Researcher: The target is electron transfer flavoprotein regulatory factor 1, from Bilateria.

Target sequence: MNMANPLRGEVLTLYKNLLYLGRDYPKGADYFRTRLKSAFLKNRDVRDPEKIKELVARGEFVIKELEALYFLRKYRAMKRRYYAEEDREK

Starting binder: SEDEEEEERERRLARLVVLIKIKGRRKGLSEEEIERIVRSVARSYARSPDAGLREAEAIVRALSQ

Modeller: All structures here are computer models, and the effects on binding are predicted from them, not measured.

Researcher: What does Glu6Asp/Leu19Phe do in the binder's first helix?

Modeller: It is predicted to be tolerated, with no real gain. The shorter Asp6 loses the salt bridge that Glu6 makes with target Arg76, while Phe19 rests against target Phe61 much as the leucine does. The starting binder remains the working design.

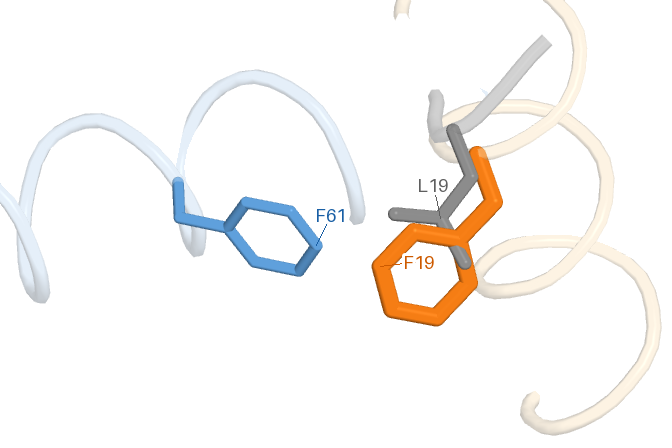
Leu19Phe beside target Phe61, with the old side chain gray, the new one orange and the target's residues blue. Each close-up shows one of several predicted models, with close polar atoms joined by dashes; the text goes by what most predictions agree on, which may be fewer bonds.

Researcher: And Glu2Pro/Arg43Asp?

Modeller: That mutant is predicted to bind more tightly and becomes the working design. In the second helix, Arg43 only lies against target Tyr75. Asp43 keeps that contact, hydrogen-bonds to the tyrosine and forms a salt bridge with target Lys79. Binder Glu7 also settles against target Lys27. Position 2 has no lasting contact either way, so an acid beside the lysine is the likelier explanation, though the substitutions are not tested separately.

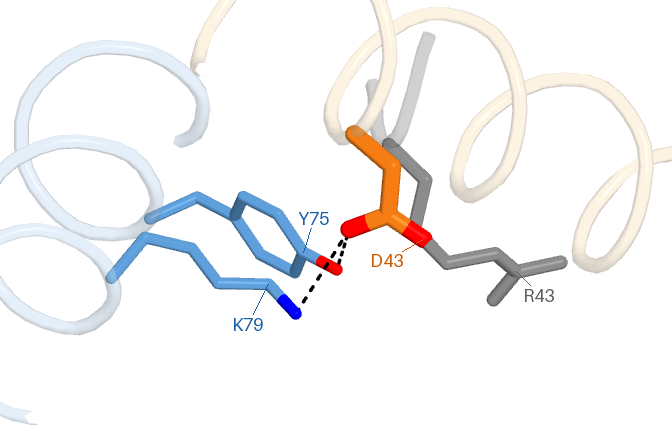
Arg43Asp with target Tyr75 and Lys79.

Researcher: How does Val38Leu/Arg47Leu compare with that?

Modeller: It ranks far worse and is dropped. Val38 only grazes target Phe71, and Arg47 target Tyr83. Neither leucine holds a contact, and binder Ala46 comes away from target Lys79. These modest losses do not readily explain so large a fall.

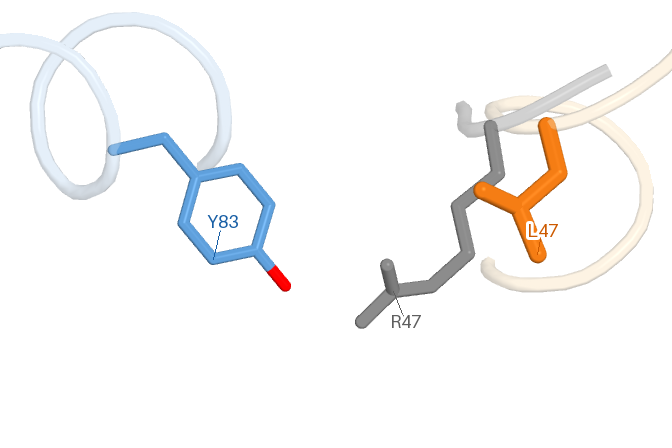
Arg47Leu near target Tyr83.

Researcher: What about Leu13Phe/Asp43Glu?

Modeller: Computed binding goes down, so Leu13 and Asp43 stay. Phe13 takes over the leucine's contact with target Leu72, and binder Glu10 and Tyr45 now meet that residue too. Glu43 still touches target Tyr75, but loses the hydrogen bond to it and the salt bridge to target Lys79. The charge is unchanged, which suggests that side-chain length matters here, although Phe13 may share the cost.

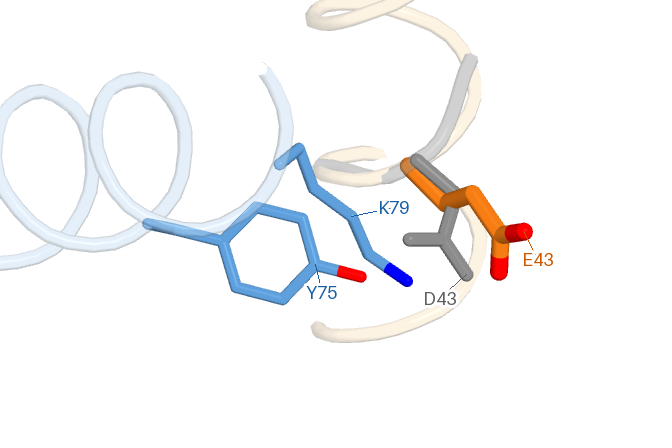
Asp43Glu alongside target Tyr75 and Lys79.

Researcher: What happens with Ala14Ile/Val17Ala?

Modeller: It scores far below the working design and is set aside. Ala14 normally sits against target Ala68 and Leu69, and Val17 against target Ala68 and Leu72. The mutant has no reliable placement on the target, so its contacts cannot be read. Isoleucine may crowd a close fit while alanine leaves a hydrophobic gap.

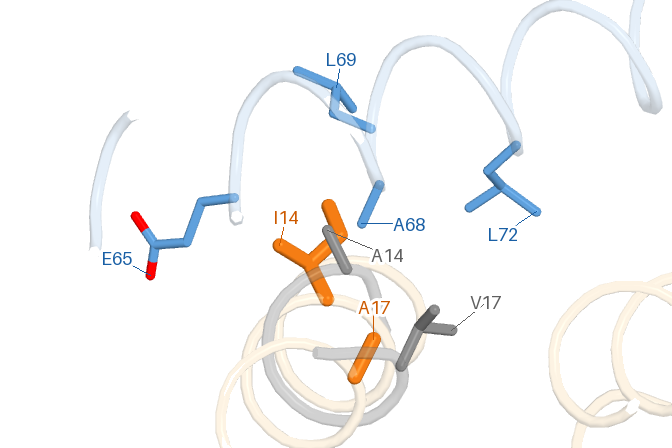
Ala14Ile/Val17Ala among target Glu65, Ala68, Leu69 and Leu72.

Researcher: And Glu10Met/Ala14Met?

Modeller: This is predicted to be very damaging, and we keep neither. Again the binding position is uncertain. Methionine cannot replace the salt bridges from Glu10 to target Arg73 and Arg76, and it is much larger than Ala14. Both mutants that enlarge position 14 fare badly, hinting at limited room, but each carries another substitution.

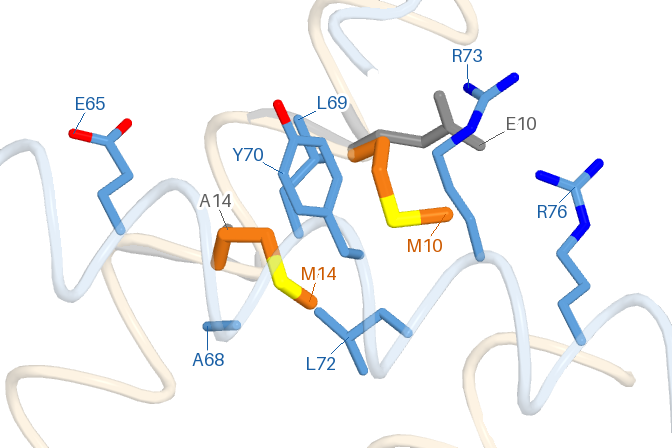
Ala14Met/Glu10Met overlaid on the working design's pose, with target Ala68, Leu69, Arg73 and Arg76 among the residues drawn.

Researcher: Where does Glu10Arg/Arg39Lys land?

Modeller: It ranks worse, leaving the working design unchanged. Arg10 gives up the glutamate's salt bridges and puts a positive charge against target Arg76, which probably repels it. Binder Glu6 also loses its bridge to that arginine, and binder Ala46 its contact with target Lys79. Lys39 makes fuller contact with target Tyr75 than Arg39 does, but the pair is still a net loss.

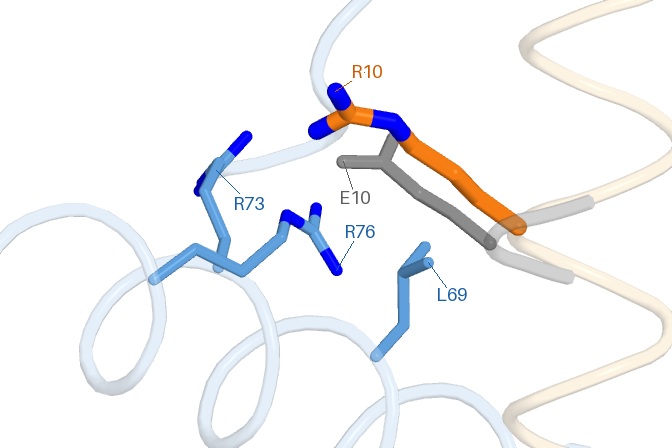
Glu10Arg with target Leu69, Arg73 and Arg76.

Researcher: What does Val18Leu/Ala46Phe give?

Modeller: Much weaker predicted binding, so it is not carried forward. Leu18 meets target Phe61, Lys64 and Glu65, just as the valine does. Phe46 extends the alanine's contact with target Lys79 to target Arg80 and Tyr83. Yet binder Val17 parts from target Ala68. The extra bulk may prop the helices away from the target, so touching more residues need not mean fitting better.

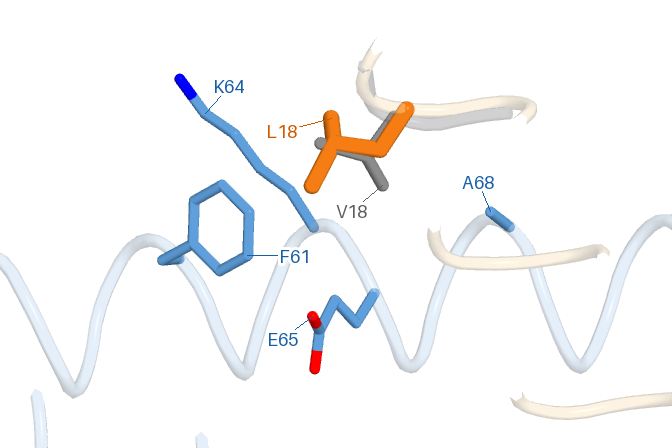
Val18Leu against target Phe61, Lys64, Glu65 and Ala68.

Researcher: How about Ala42Met/Asp43Phe?

Modeller: Computed binding drops sharply, and both are discarded. Ala42 lies on target Tyr75, and methionine reaches target Phe71 and Leu72 as well. Phe43, however, only brushes target Tyr75 and Tyr83, with none of the aspartate's polar bonds. Binder Glu7 also leaves target Lys27. The added hydrophobic contact apparently cannot make up for these losses, and Met42 may itself be too large.

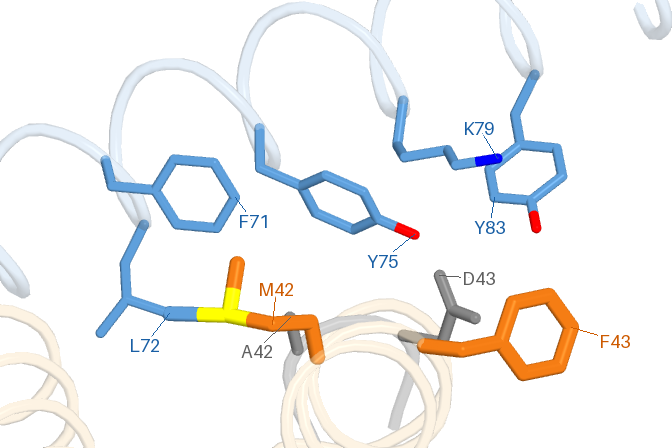
Ala42Met/Asp43Phe with target Phe71, Leu72, Tyr75, Lys79 and Tyr83.

Researcher: What is the prediction for Val18Leu/Ala42Arg?

Modeller: It ranks far below the working design, which stays as it is. No dependable binding arrangement emerges. Arginine puts a long, charged chain where a methyl group meets target Tyr75, and leucine enlarges the side chain facing target Phe61, Lys64 and Glu65. Crowding at either site would agree with the earlier mutants, but neither substitution is isolated.

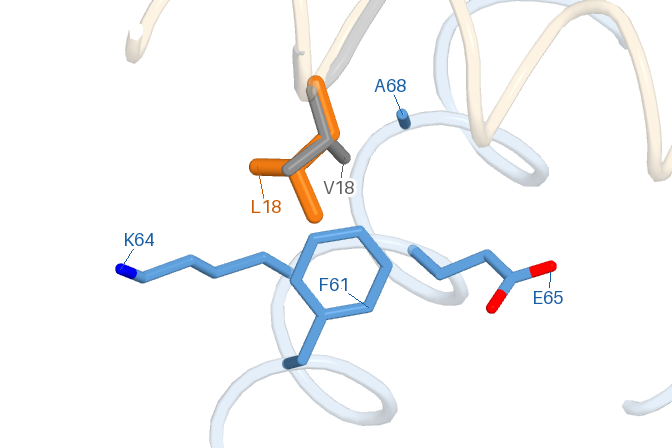
Val18Leu overlaid on the working design's pose, beside target Phe61, Lys64, Glu65 and Ala68.

Researcher: And Arg11Ile/Arg47His?

Modeller: It scores about level with the working design and is not adopted. Arg11 only skims target Tyr25, Glu65 and Leu69, whereas Ile11 makes a proper hydrophobic contact with that leucine. His47 loses the faint touch on target Tyr83, and binder Glu7 shifts from target Lys27 to Pro26. Neither arginine seems essential in this design.

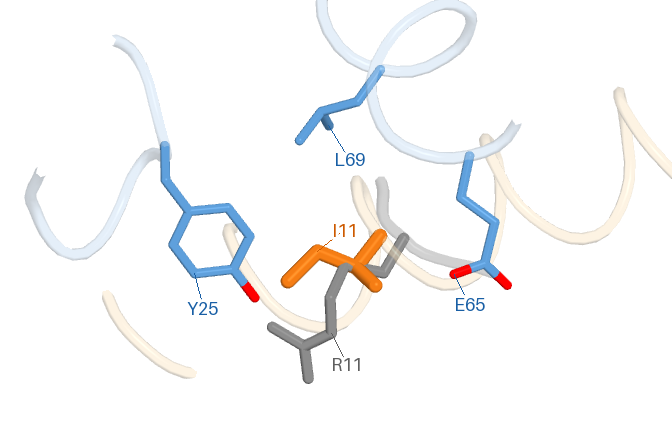
Arg11Ile near target Tyr25, Glu65 and Leu69.

Researcher: What comes of Asp43Ala/Arg47Gly?

Modeller: The mutant is predicted to bind more weakly, so we leave it. Ala43 hardly reaches target Tyr75 and can form neither the hydrogen bond nor the salt bridge to target Lys79. Gly47 has no steady contact and may loosen the helix. Binder Glu7 and Ala46 also lose their hold on target Lys27 and Lys79, respectively. Every mutant replacing Asp43 has lost ground, which supports a role for its polar bonds.

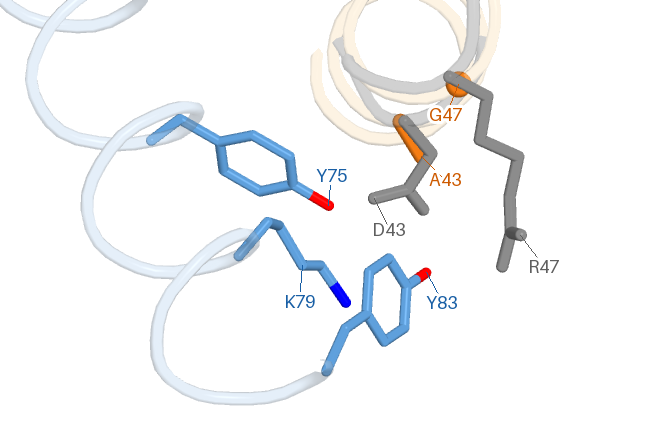
Asp43Ala/Arg47Gly with target Tyr75, Lys79 and Tyr83.

Researcher: How does Glu10Val/Leu53Glu fare?

Modeller: Computed binding is essentially unchanged, and the working design stands. Val10 trades the salt bridges to target Arg73 and Arg76 for hydrophobic contact with target Leu69 and Leu72. Binder Glu6 and Asp43 lose their bridges too, while binder Glu7, Ala42 and Tyr45 pick up target Pro26, Phe71 and Leu72, respectively. Position 53, in the third helix, has no stable contact before or after. Better packing may offset the lost charge pairs, so position 10 need not be acidic.

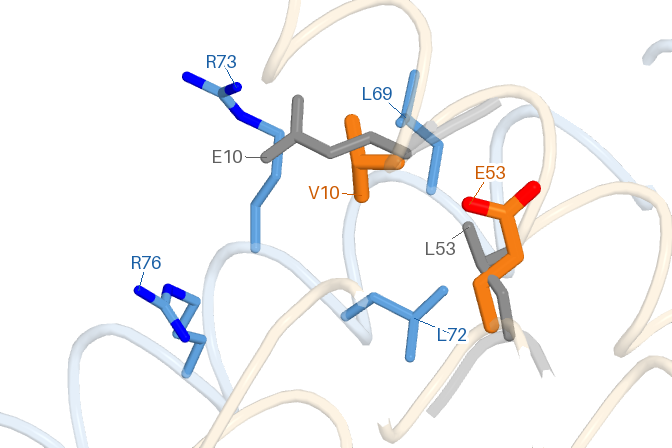
Glu10Val among target Leu69, Leu72, Arg73 and Arg76.

Researcher: What about Arg11Pro/Tyr45Asp?

Modeller: It is predicted to be advantageous and becomes the working design. Tyr45 simply leans on target Arg76, whereas Asp45 forms a salt bridge with it. Binder Arg47 also settles onto target Tyr83, although the bridges from binder Glu6 to target Arg76 and binder Arg15 to target Glu65 disappear. Pro11 makes only glancing contact with target Tyr25 and Leu69. The new charge pair is a plausible source of the gain, but proline can bend a helix and may contribute by reshaping it.

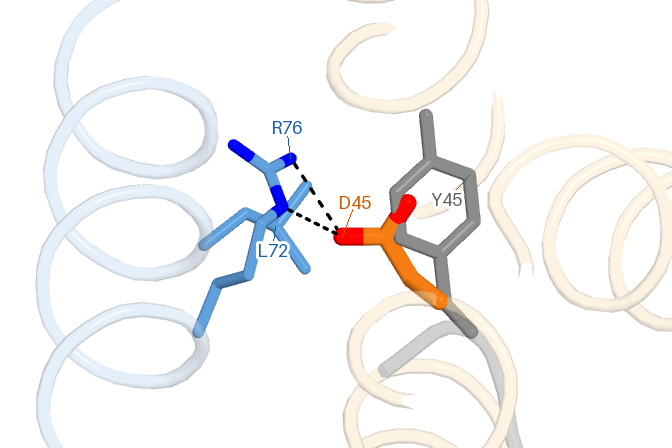
Tyr45Asp with target Leu72 and Arg76.

Researcher: On that background, what does Glu10Arg/Val17Ala do?

Modeller: It ranks worse and is not kept. Arg10 again replaces salt bridges with likely repulsion, this time near both Arg76 and Arg80 of the target. Ala17 loses the valine's contact with target Leu72 and scarcely reaches target Ala68. Either change could account for the decline, which comes even though binder Arg15 regains its bridge to target Glu65.

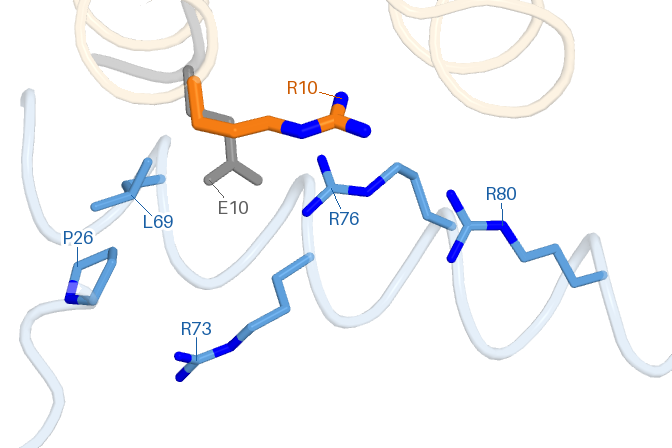
Glu10Arg with target Pro26, Leu69, Arg73, Arg76 and Arg80.

Researcher: And Glu10Tyr/Ala46Asp?

Modeller: Predicted binding falls a long way, so neither is retained. Tyr10 exchanges the glutamate's bridges for packing against target Leu69, Leu72 and Arg73. Ala46 rests on target Arg76 and Lys79; Asp46 keeps the lysine contact and bridges to the arginine, but binder Asp45 loses its own bridge there. Binder Arg47 loses its hydrogen bond and packing with target Tyr83, and binder Arg9 comes close to the like-charged target Arg76. The new acid seems to displace an interaction instead of adding one, though the bulky tyrosine could also be responsible.

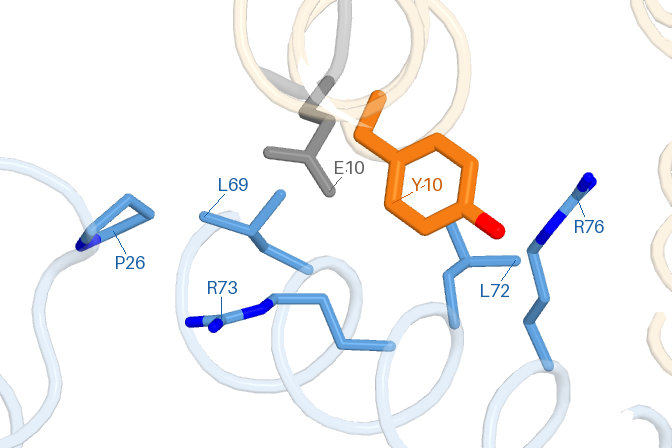
Glu10Tyr beside target Pro26, Leu69, Leu72, Arg73 and Arg76.

Researcher: What is the outcome for Arg15Ala/Val38Met?

Modeller: It scores below the working design and is left behind. Arg15 lies along target Phe61 and Glu65, but alanine reaches only the glutamate. Met38 loses the valine's light touch on target Phe71, and binder Arg47 no longer hydrogen-bonds to target Tyr83. Even without a salt bridge, the long chain of Arg15 may be useful for covering the aromatic ring, though Met38 could also carry the penalty.

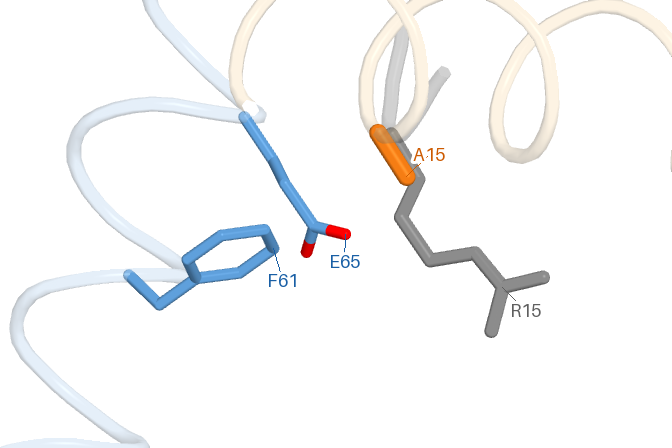
Arg15Ala facing target Phe61 and Glu65.

Researcher: Which design is best overall?

Modeller: The one carrying Glu2Pro/Arg11Pro/Arg43Asp/Tyr45Asp. It ranks far better than the starting binder, and its interface is predicted with confidence.

Final binder: SPDEEEEEREPRLARLVVLIKIKGRRKGLSEEEIERIVRSVADSDARSPDAGLREAEAIVRALSQ

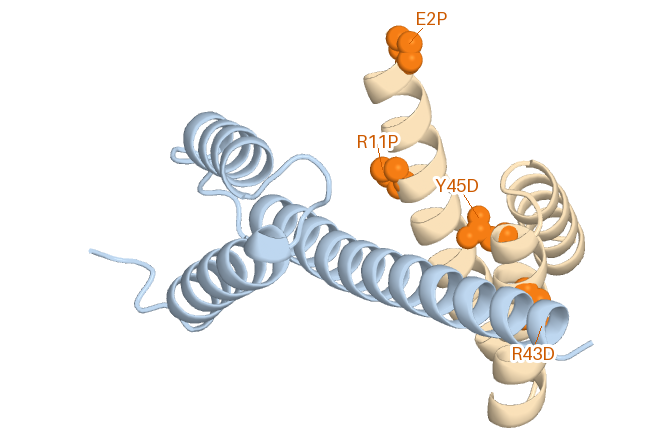
The whole final complex, with the target pale blue, the binder pale orange and the side chains that differ from the start as orange spheres.

Researcher: So what does this target want from a binder?

Modeller: The predictions favor a close, largely hydrophobic fit along the binder's first helix. Leu13, Ala14 and Val17 cover target Ala68, Leu69 and Leu72, while Arg15, Val18, Leu19 and Ile22 gather around target Phe61. In the second helix, small alanines at 42 and 46 suit the close approach to target Tyr75 and Lys79, and Arg47 meets target Tyr83.

They also favor well-placed acids facing the target's basic residues. Binder Asp43 engages target Tyr75 and Lys79, binder Asp45 pairs with target Arg76, and binder Glu7 with target Lys27. Binder Glu10 bridges to target Arg73 and Arg76, though a mutant with valine there is tolerated.

The changes to avoid are a positive charge at binder position 10, replacing Asp43 even with glutamate, shrinking 15 or 17, and enlarging 14, 18, 38, 42 or 46. All of these come from paired substitutions, so the lesson for any single position remains an inference.